# Antibody variants against a stress-response A/B barrel protein

The target, a bacterial stress-response A/B barrel domain-containing protein, poses a mixed chemical problem. Its largely helical site places leucines and isoleucines among lysines and acidic residues, so an antibody must cover nonpolar surface while accommodating nearby charges of both signs.

Target sequence: MTHNVFFWLKDNQNIKLFESEAIKLTLIDSVDRGTLGKTALTPEREVTDKSFTYHLSLSFSNIDAHNAYQDDSIHKDFVSKCKDMWERVIVYDTEDII

Starting antibody Fv: VH: QVQLVQSGAEVKKPGASVKVSCKAFGYTSTDYLMHWVRQAPGQGLEWVGWILFSKGITRYAQKFQGRVTMTRDTSISTAYMELSRLRSDDTAVYYCARLPLVDENYGFSWGQGTMVTVSS VL: DIQMTQSPSSVSASVGDRVTIACQASQYTPAIFNWYQQRPGKAPQLLIYADTNLESGVPSRFSGSGSGTDFTLTINSLQPEDFATYYCQQAGINSTTFGGGTKLEIK

The predicted pose of the binder on its target:
Amino acid sequence: MTHNVFFWLKDNQNIKLFESEAIKLTLIDSVDRGTLGKTALTPEREVTDKSFTYHLSLSFSNIDAHNAYQDDSIHKDFVSKCKDMWERVIVYDTEDII
Amino acid sequence: QVQLVQSGAEVKKPGASVKVSCKAFGYTSTDYLMHWVRQAPGQGLEWVGWILFSKGITRYAQKFQGRVTMTRDTSISTAYMELSRLRSDDTAVYYCARLPLVDENYGFSWGQGTMVTVSS
Amino acid sequence: DIQMTQSPSSVSASVGDRVTIACQASQYTPAIFNWYQQRPGKAPQLLIYADTNLESGVPSRFSGSGSGTDFTLTINSLQPEDFATYYCQQAGINSTTFGGGTKLEIK
């Protein structure tokens, strides 16, 4: 299972602080693999959306691991520190079929 | 409010191992990194690695990979760093340094340091 | 690995002077940038965290500035207690790196 979070940050935020706090999420025990990315410099295309600031990608072995991540103190601390930095967040949770 | 108290000075011969301890005192979450940083006499600070105290996950600087092992004992709030196959250029003060992953803390809280001397 | 280039390696100054210390990271990382003061025989102490923020109890004559890979510590109106060695740090989650240090000596 993959948990995909797209963040749109407000202007003039401390982006290094956001990045350092978000990366701590990858240390949560129930997370198998995690990355934090930003909009890549790929060519503009009709289907390309480059409006987001950051993409957080976390993989989990199952839904119970995802729920444990949501309850983890590191995750709660991230939300507490960073929630006022973003204006928009979208989540796409996916389950692998191949 | 957190104090880190390290084990005493050690004198070792080349080829030996040393194990330094670092005990945490005070009210703390276990969600923190215990870093180890060394400083050779008259030199700067050199990062050795960290252990995540709650989980036991480790990361080592490339230079020390294969010679360093970091462990912890949660029942006595103590972290350990063991360095094997010692050589004279391992002579340094070894610091433990705590970095919380929760709460508003962004820098290290340091132990007093442990002098390790490697001489023939 | 990230390298931190800190300059100057030493500076001689008088009480009341202004001193500037620079650090440059070899590449950008999503890491906090800190400054430490170290007195002889003592562990380092945090001065500036997350680029520009003063640690509690640190005098306002200390300031941090910069962004990206280039950072500066400024000490305005040096006091006798400021003569020490200063280190910058880029503190990443997977690794951390210190500058080579700047020894501040009384003239």

All structures and binding outcomes here come from computational predictions of the complex, not from measurement. Numbering is sequential along each chain. Each step is compared with the working design, the best variant up to that point.

## Heavy-chain D31G

Heavy-chain D31G leaves predicted binding unchanged. In CDR-H1, D31 hydrogen-bonds to target S73, whereas glycine makes no lasting contact. New hydrogen bonds may offset the loss: heavy-chain S54 reaches target D29, and heavy-chain K55 reaches the backbone of target I28 and D29. The working design keeps D31.

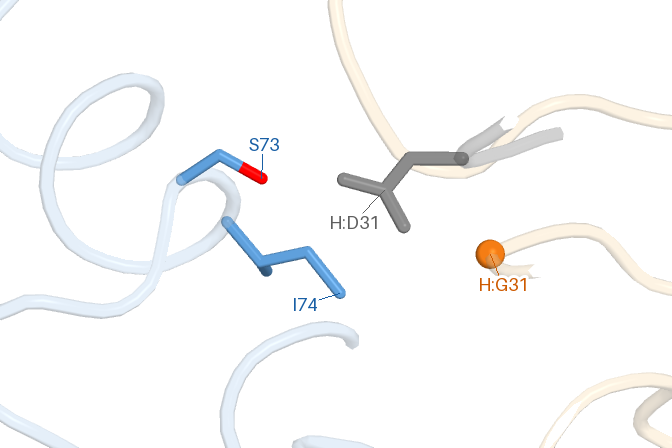
Heavy-chain D31G near target S73 and I74, with the old side chain gray, the new one orange and target residues blue. Dashes in these pictures mark polar contacts in a single prediction; the discussion ignores those that don't recur across predictions.

## Heavy-chain L52N

With heavy-chain L52N, predicted binding is greatly reduced. This CDR-H2 leucine only grazes target L27, yet the asparagine variant has no reliably modelled pose. So light a contact does not explain the loss, and the swap is set aside.

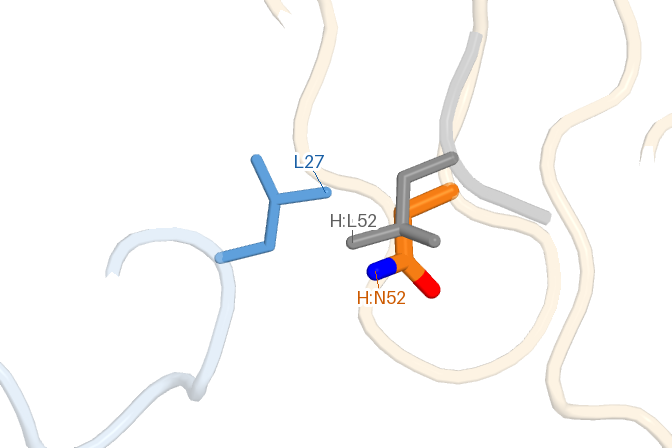
Heavy-chain L52N beside target L27.

## Light-chain I93D

Predicted binding is sharply reduced by light-chain I93D. The CDR-L3 isoleucine rests against target I23, K24 and L27, and the variant cannot be placed with confidence. A carboxylate probably pays too much to shed its water against this largely nonpolar patch. I93 stays.

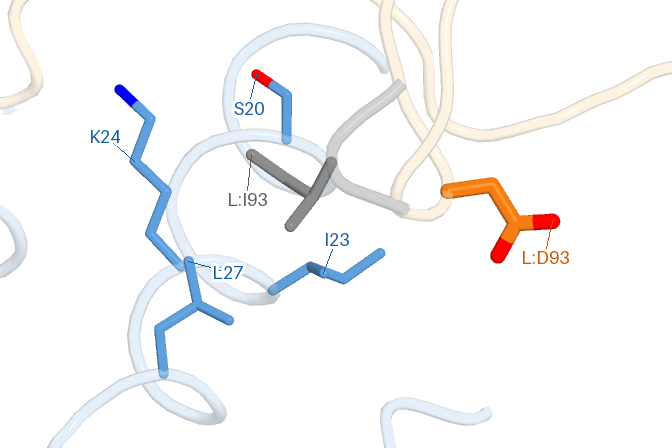
Light-chain I93D laid onto the earlier pose, with target S20, I23, K24 and L27.

## Heavy-chain Y106E with light-chain P30L and I32Y

Together, heavy-chain Y106E and light-chain P30L and I32Y greatly reduce predicted binding. Beforehand, Y106 in CDR-H3 lies against target L17, while in CDR-L1, P30 meets target E19 and I23, and I32 brushes target S20. The variant has no dependable pose. Replacing an aromatic ring with a charge beside a leucine may be costly, but no swap is isolated, and none is kept.

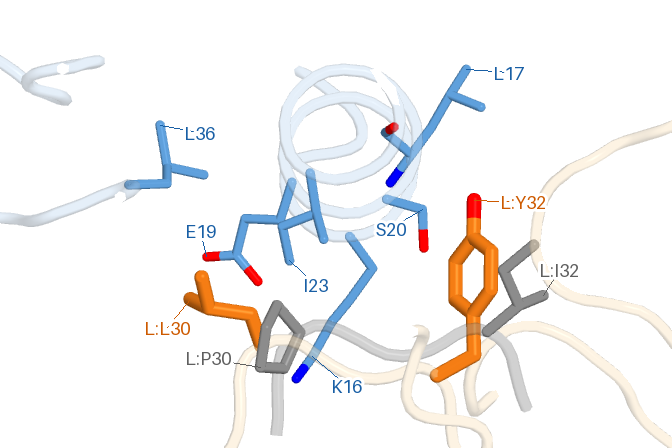
Light-chain P30L and I32Y near target K16, L17, E19, S20 and I23.

## Light-chain P30V

Predicted binding is unchanged after light-chain P30V. Valine covers target E19 and I23 as proline does, suggesting that either small nonpolar residue serves here. The working design retains proline.

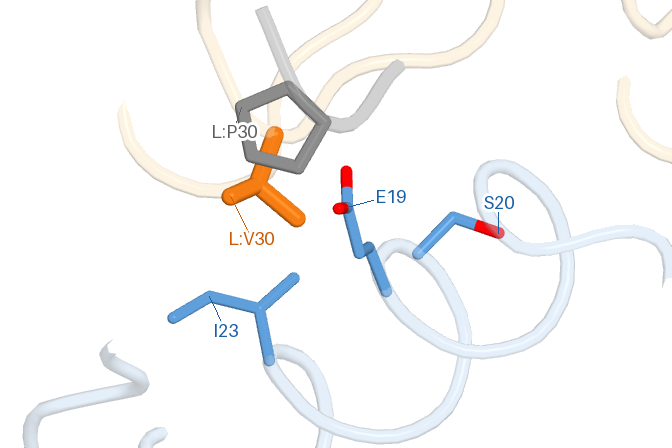
Light-chain P30V with target E19, S20 and I23.

## Light-chain T29E, P30V and I32N

The light-chain swaps T29E, P30V and I32N leave predicted binding about the same. Within CDR-L1, E29 loses threonine's faint contact with target K16, V30 meets target E19 but not I23, and N32 only skims target K16 and S20. The contacts given up appear to contribute little. None of these swaps is carried forward.

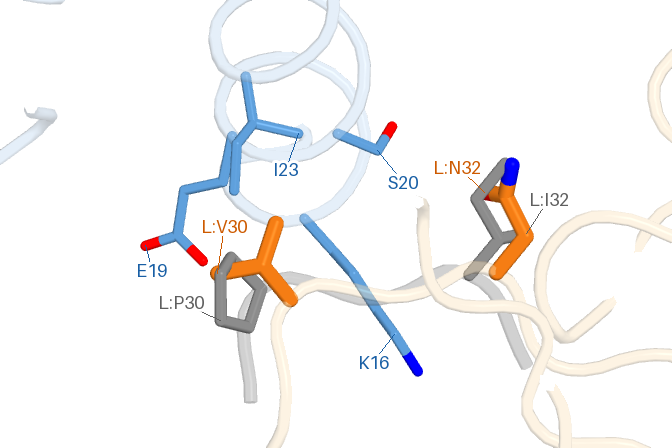
Light-chain P30V and I32N near target K16, E19, S20 and I23.

## Heavy-chain D103E

Heavy-chain D103E has no appreciable effect on predicted binding. D103 in CDR-H3 hydrogen-bonds through its backbone to target D77 and K81, and the longer glutamate keeps the bond to D77. Because these are main-chain contacts, side-chain length probably matters little. D103 remains.

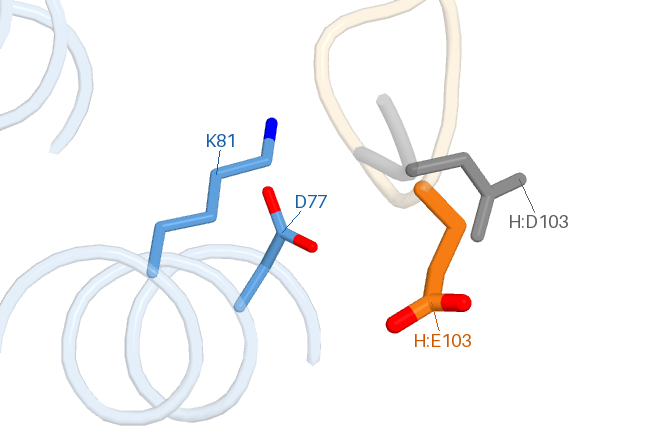
Heavy-chain D103E beside target D77 and K81.

## Heavy-chain D103K

Reversing the charge with heavy-chain D103K leaves predicted binding unchanged. The backbone bond to target K81 persists, that to D77 disappears, and heavy-chain L101 gains packing against target I74. The position shows no evident charge preference, and lysine is not adopted.

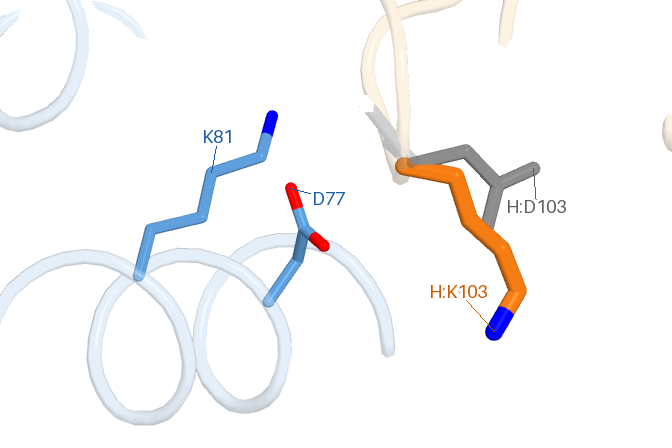
Heavy-chain D103K with target D77 and K81.

## Light-chain I93L

With light-chain I93L, predicted binding holds steady. Leucine still sits against target I23 and L27, although packing against K24 lapses. Set beside the aspartate result, this suggests that nonpolar character matters more than exact branching. The working design keeps isoleucine.

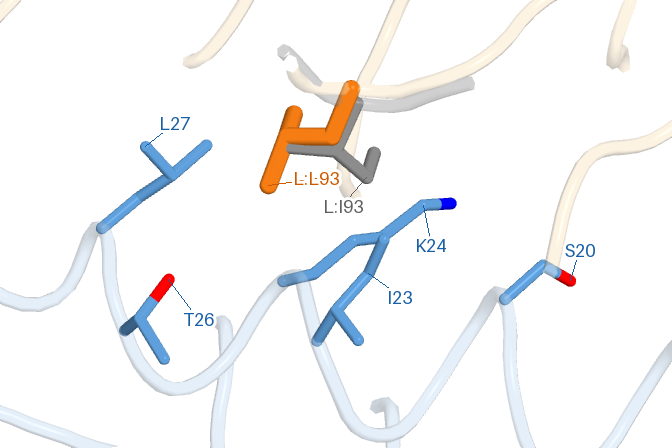
Light-chain I93L among target S20, I23, K24, T26 and L27.

## Heavy-chain D103Y

Predicted binding is unchanged by heavy-chain D103Y. Tyrosine retains the backbone bond to target K81 and loses that to D77. Acidic, basic and aromatic residues thus fare alike, consistent with a position that acts through its main chain. Aspartate stays.

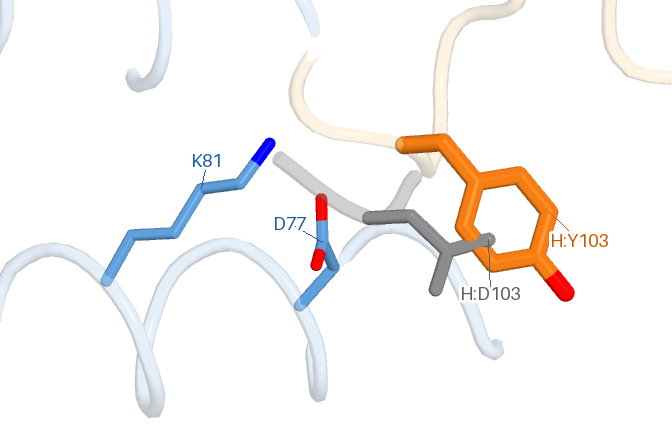
Heavy-chain D103Y near target D77 and K81.

## Light-chain I32F

Light-chain I32F greatly improves predicted binding. Where isoleucine merely brushes target S20, phenylalanine packs against target K16 and L17. Its broad ring plausibly reaches the leucine and the hydrocarbon stretch of the lysine, which isoleucine and asparagine leave largely uncovered.

Contacts also shift elsewhere. Heavy-chain L52 settles against target L27, heavy-chain S54 hydrogen-bonds to target D29, and heavy-chain K55 bonds to the backbone of target V31. In the light chain, Y28 loses its hydrogen bond to target E19, P30 its packing on target I23, and I93 its packing on target L27. F32 enters the working design.

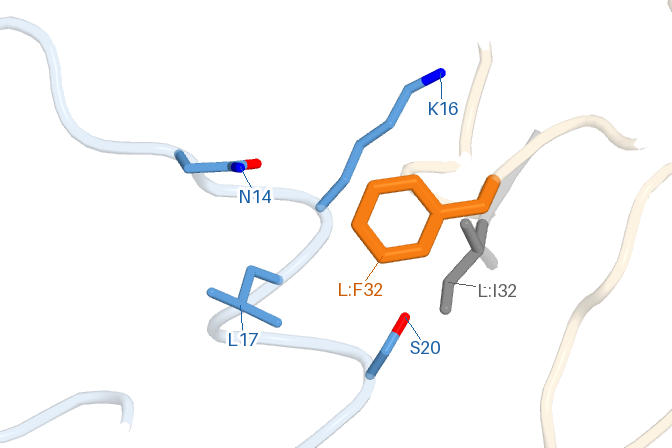
Light-chain I32F with target N14, K16, L17 and S20.

## Light-chain N94L

After light-chain N94L, predicted binding is essentially unchanged. Leucine turns a marginal CDR-L3 contact with target I23 into packing. Light-chain P30 shifts from target K16 to I23, and heavy-chain E104 no longer lies near the like charge of target D77. These changes look favorable but bring no clear gain, so the swap is not adopted at this step.

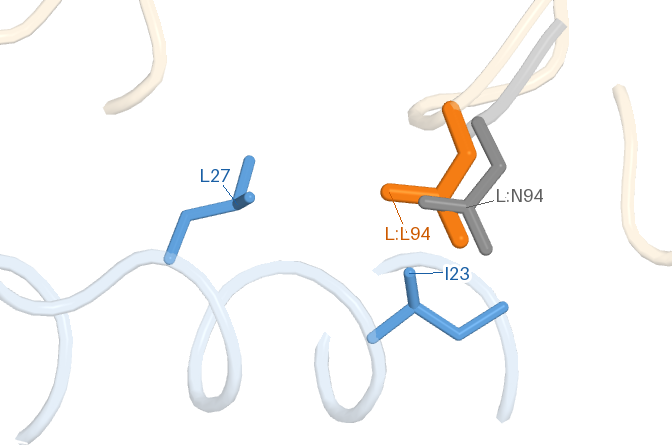
Light-chain N94L beside target I23 and L27.

## Heavy-chain V102Y and Y106T with light-chain F32L

Predicted binding is severely reduced when heavy-chain V102Y and Y106T accompany light-chain F32L. In the working design, V102 fits against target S73, I74 and D77. Y106 lies on target S20 and K24 and hydrogen-bonds to E21, while F32 covers target K16 and L17. No trustworthy pose emerges for the variant. Crowding by the new tyrosine or loss of either existing ring could be responsible, and the set is dropped.

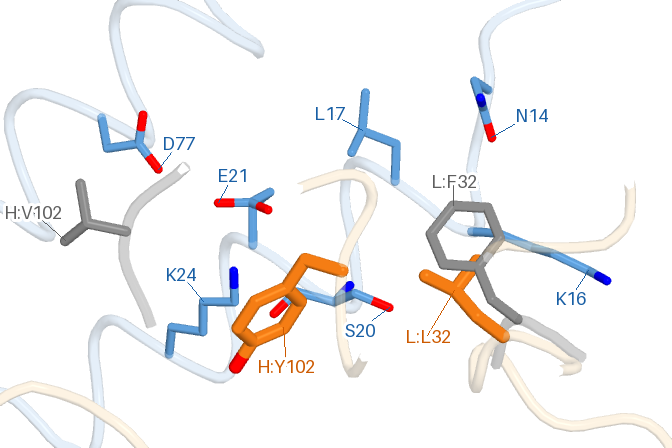
Heavy-chain V102Y and light-chain F32L laid onto the earlier pose, with target K16, L17, S20, E21, K24 and D77.

## Heavy-chain L33V and L101E with light-chain A31W

Combining heavy-chain L33V and L101E with light-chain A31W greatly reduces predicted binding. Before the swaps, L101 nestles among target K24, L27 and I74, with a backbone hydrogen bond to K24. L33 grazes target L27, and the backbone of A31 bonds to target K16. The variant's placement is uncertain. A charge in nonpolar surroundings or a bulky tryptophan at a close approach could each do harm, but their effects cannot be separated. None is kept.

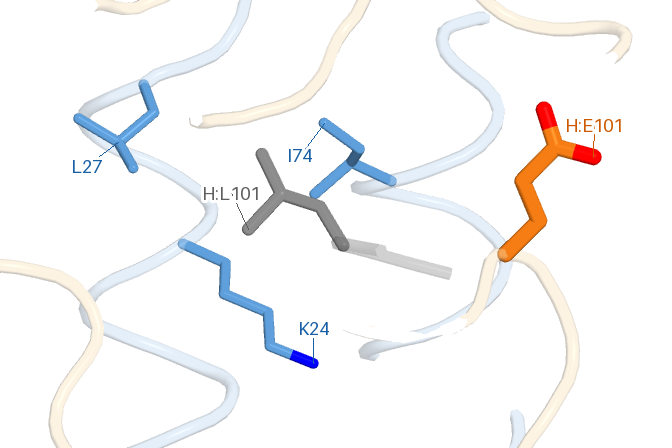
Heavy-chain L101E laid onto the earlier pose, with target K24, L27 and I74.

## Heavy-chain L52N and E104G with light-chain N94L

Predicted binding is improved by heavy-chain L52N and E104G together with light-chain N94L. N52 trades packing on target L27 for a hydrogen bond to its backbone. G104 makes no steady contact, giving up a salt bridge to target K24 but also removing an acid from beside target E21 and D77. L94 packs against target I23 and L27. Heavy-chain L33 and W50 also close onto L27, while light-chain P30 leaves target K16.

Alone, L52N is strongly unfavorable in the starting design, and N94L is neutral once F32 is present. Relief of repulsion by E104G is a plausible contributor, but that swap is not isolated, so the gain belongs to the combination. All three join the working design.

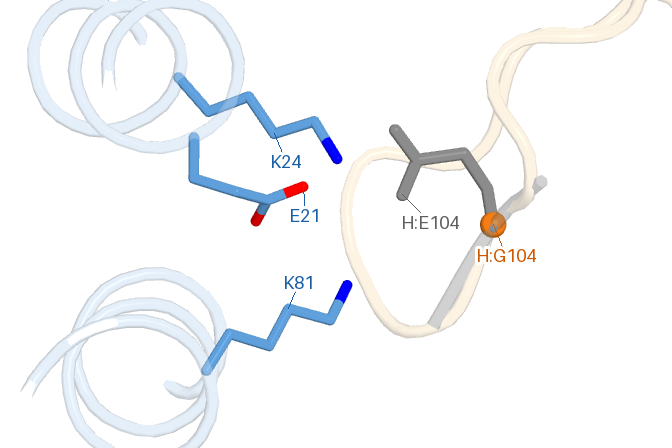
Heavy-chain E104G near target E21, K24 and K81.

## Heavy-chain K55G

With heavy-chain K55G, predicted binding is improved. The CDR-H2 lysine leans on target D29 and hydrogen-bonds to the backbone of target I28 and V31. Glycine instead bonds to D29 through its own backbone. Its small size and flexibility may let the antibody loop fit the target loop without immobilizing a long side chain. G55 is carried forward.

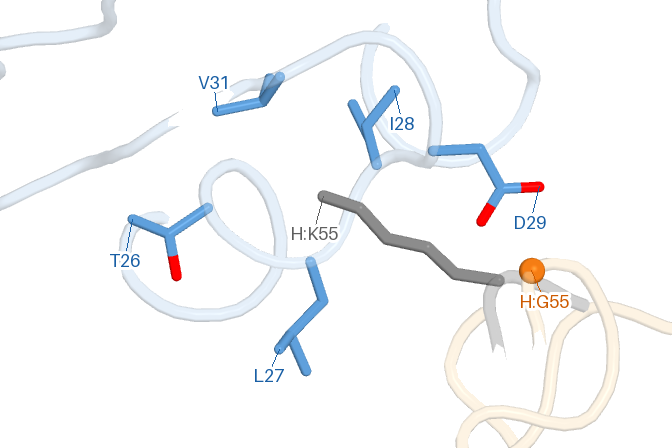
Heavy-chain K55G with target T26, L27, I28, D29 and V31.

## Heavy-chain D31N, L33K and N52T

The heavy-chain swaps D31N, L33K and N52T leave predicted binding sharply reduced. In the working design, D31 bonds to target S73 and packs against I74, though it lies near the like charge of D72. L33 covers target L27, and N52 bonds to that residue's backbone. The variant yields no reliable pose. A lysine charge against L27 is one possible cause, but the other swaps may contribute, and all are discarded.

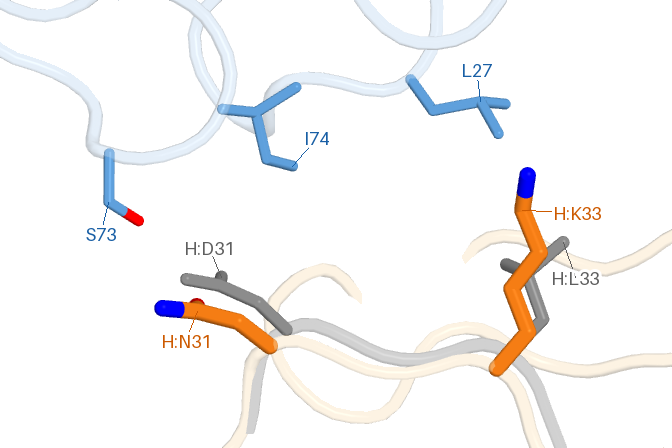
Heavy-chain D31N and L33K laid onto the earlier pose, with target L27, S73 and I74.

## Light-chain I32F and N94L with heavy-chain L52N, K55G and E104G

The best design overall carries these five swaps. Its predicted binding is greatly improved over the start, and its interface is modelled with confidence.

Final sequence: VH: QVQLVQSGAEVKKPGASVKVSCKAFGYTSTDYLMHWVRQAPGQGLEWVGWINFSGGITRYAQKFQGRVTMTRDTSISTAYMELSRLRSDDTAVYYCARLPLVDGNYGFSWGQGTMVTVSS VL: DIQMTQSPSSVSASVGDRVTIACQASQYTPAFFNWYQQRPGKAPQLLIYADTNLESGVPSRFSGSGSGTDFTLTINSLQPEDFATYYCQQAGILSTTFGGGTKLEIK

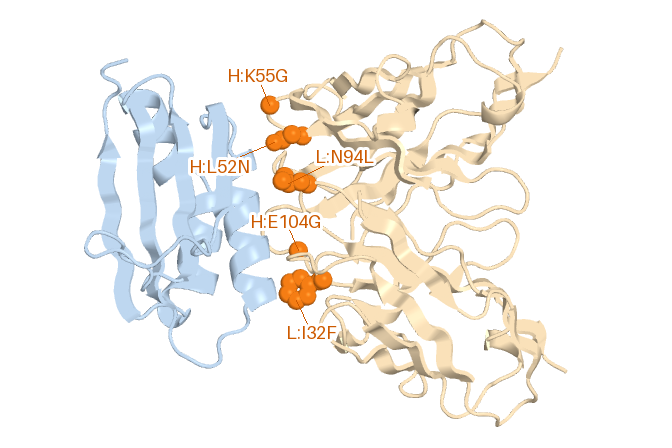
The final complex, with the target pale blue, the antibody pale orange and side chains that differ from the start as orange spheres.

## What the predictions favor

The predictions favor nonpolar cover for the target's helices. The clearest single gain comes from phenylalanine at light-chain 32, against target K16 and L17. Isoleucine or leucine suits light-chain 93, beside target I23. In the final model, heavy-chain L33, W50 and L101 and light-chain L94 surround target L27, heavy-chain V102 meets target I74, and heavy-chain Y106 spans target L17, S20 and K24, although their individual importance is less certain.

Polar contacts border this packing. Light-chain D51 forms a salt bridge with target K16, and small residues, heavy-chain S54 and G55, hydrogen-bond to target D29. Heavy-chain 103 tolerates varied side chains, whereas asparagine at heavy-chain 52 appears to depend on its surroundings.

The predictions argue against aspartate at light-chain 93. More tentatively, the combined swaps disfavor charges at heavy-chain 33 and 101, loss of the ring at heavy-chain 106, and an acid at heavy-chain 104 near target E21 and D77.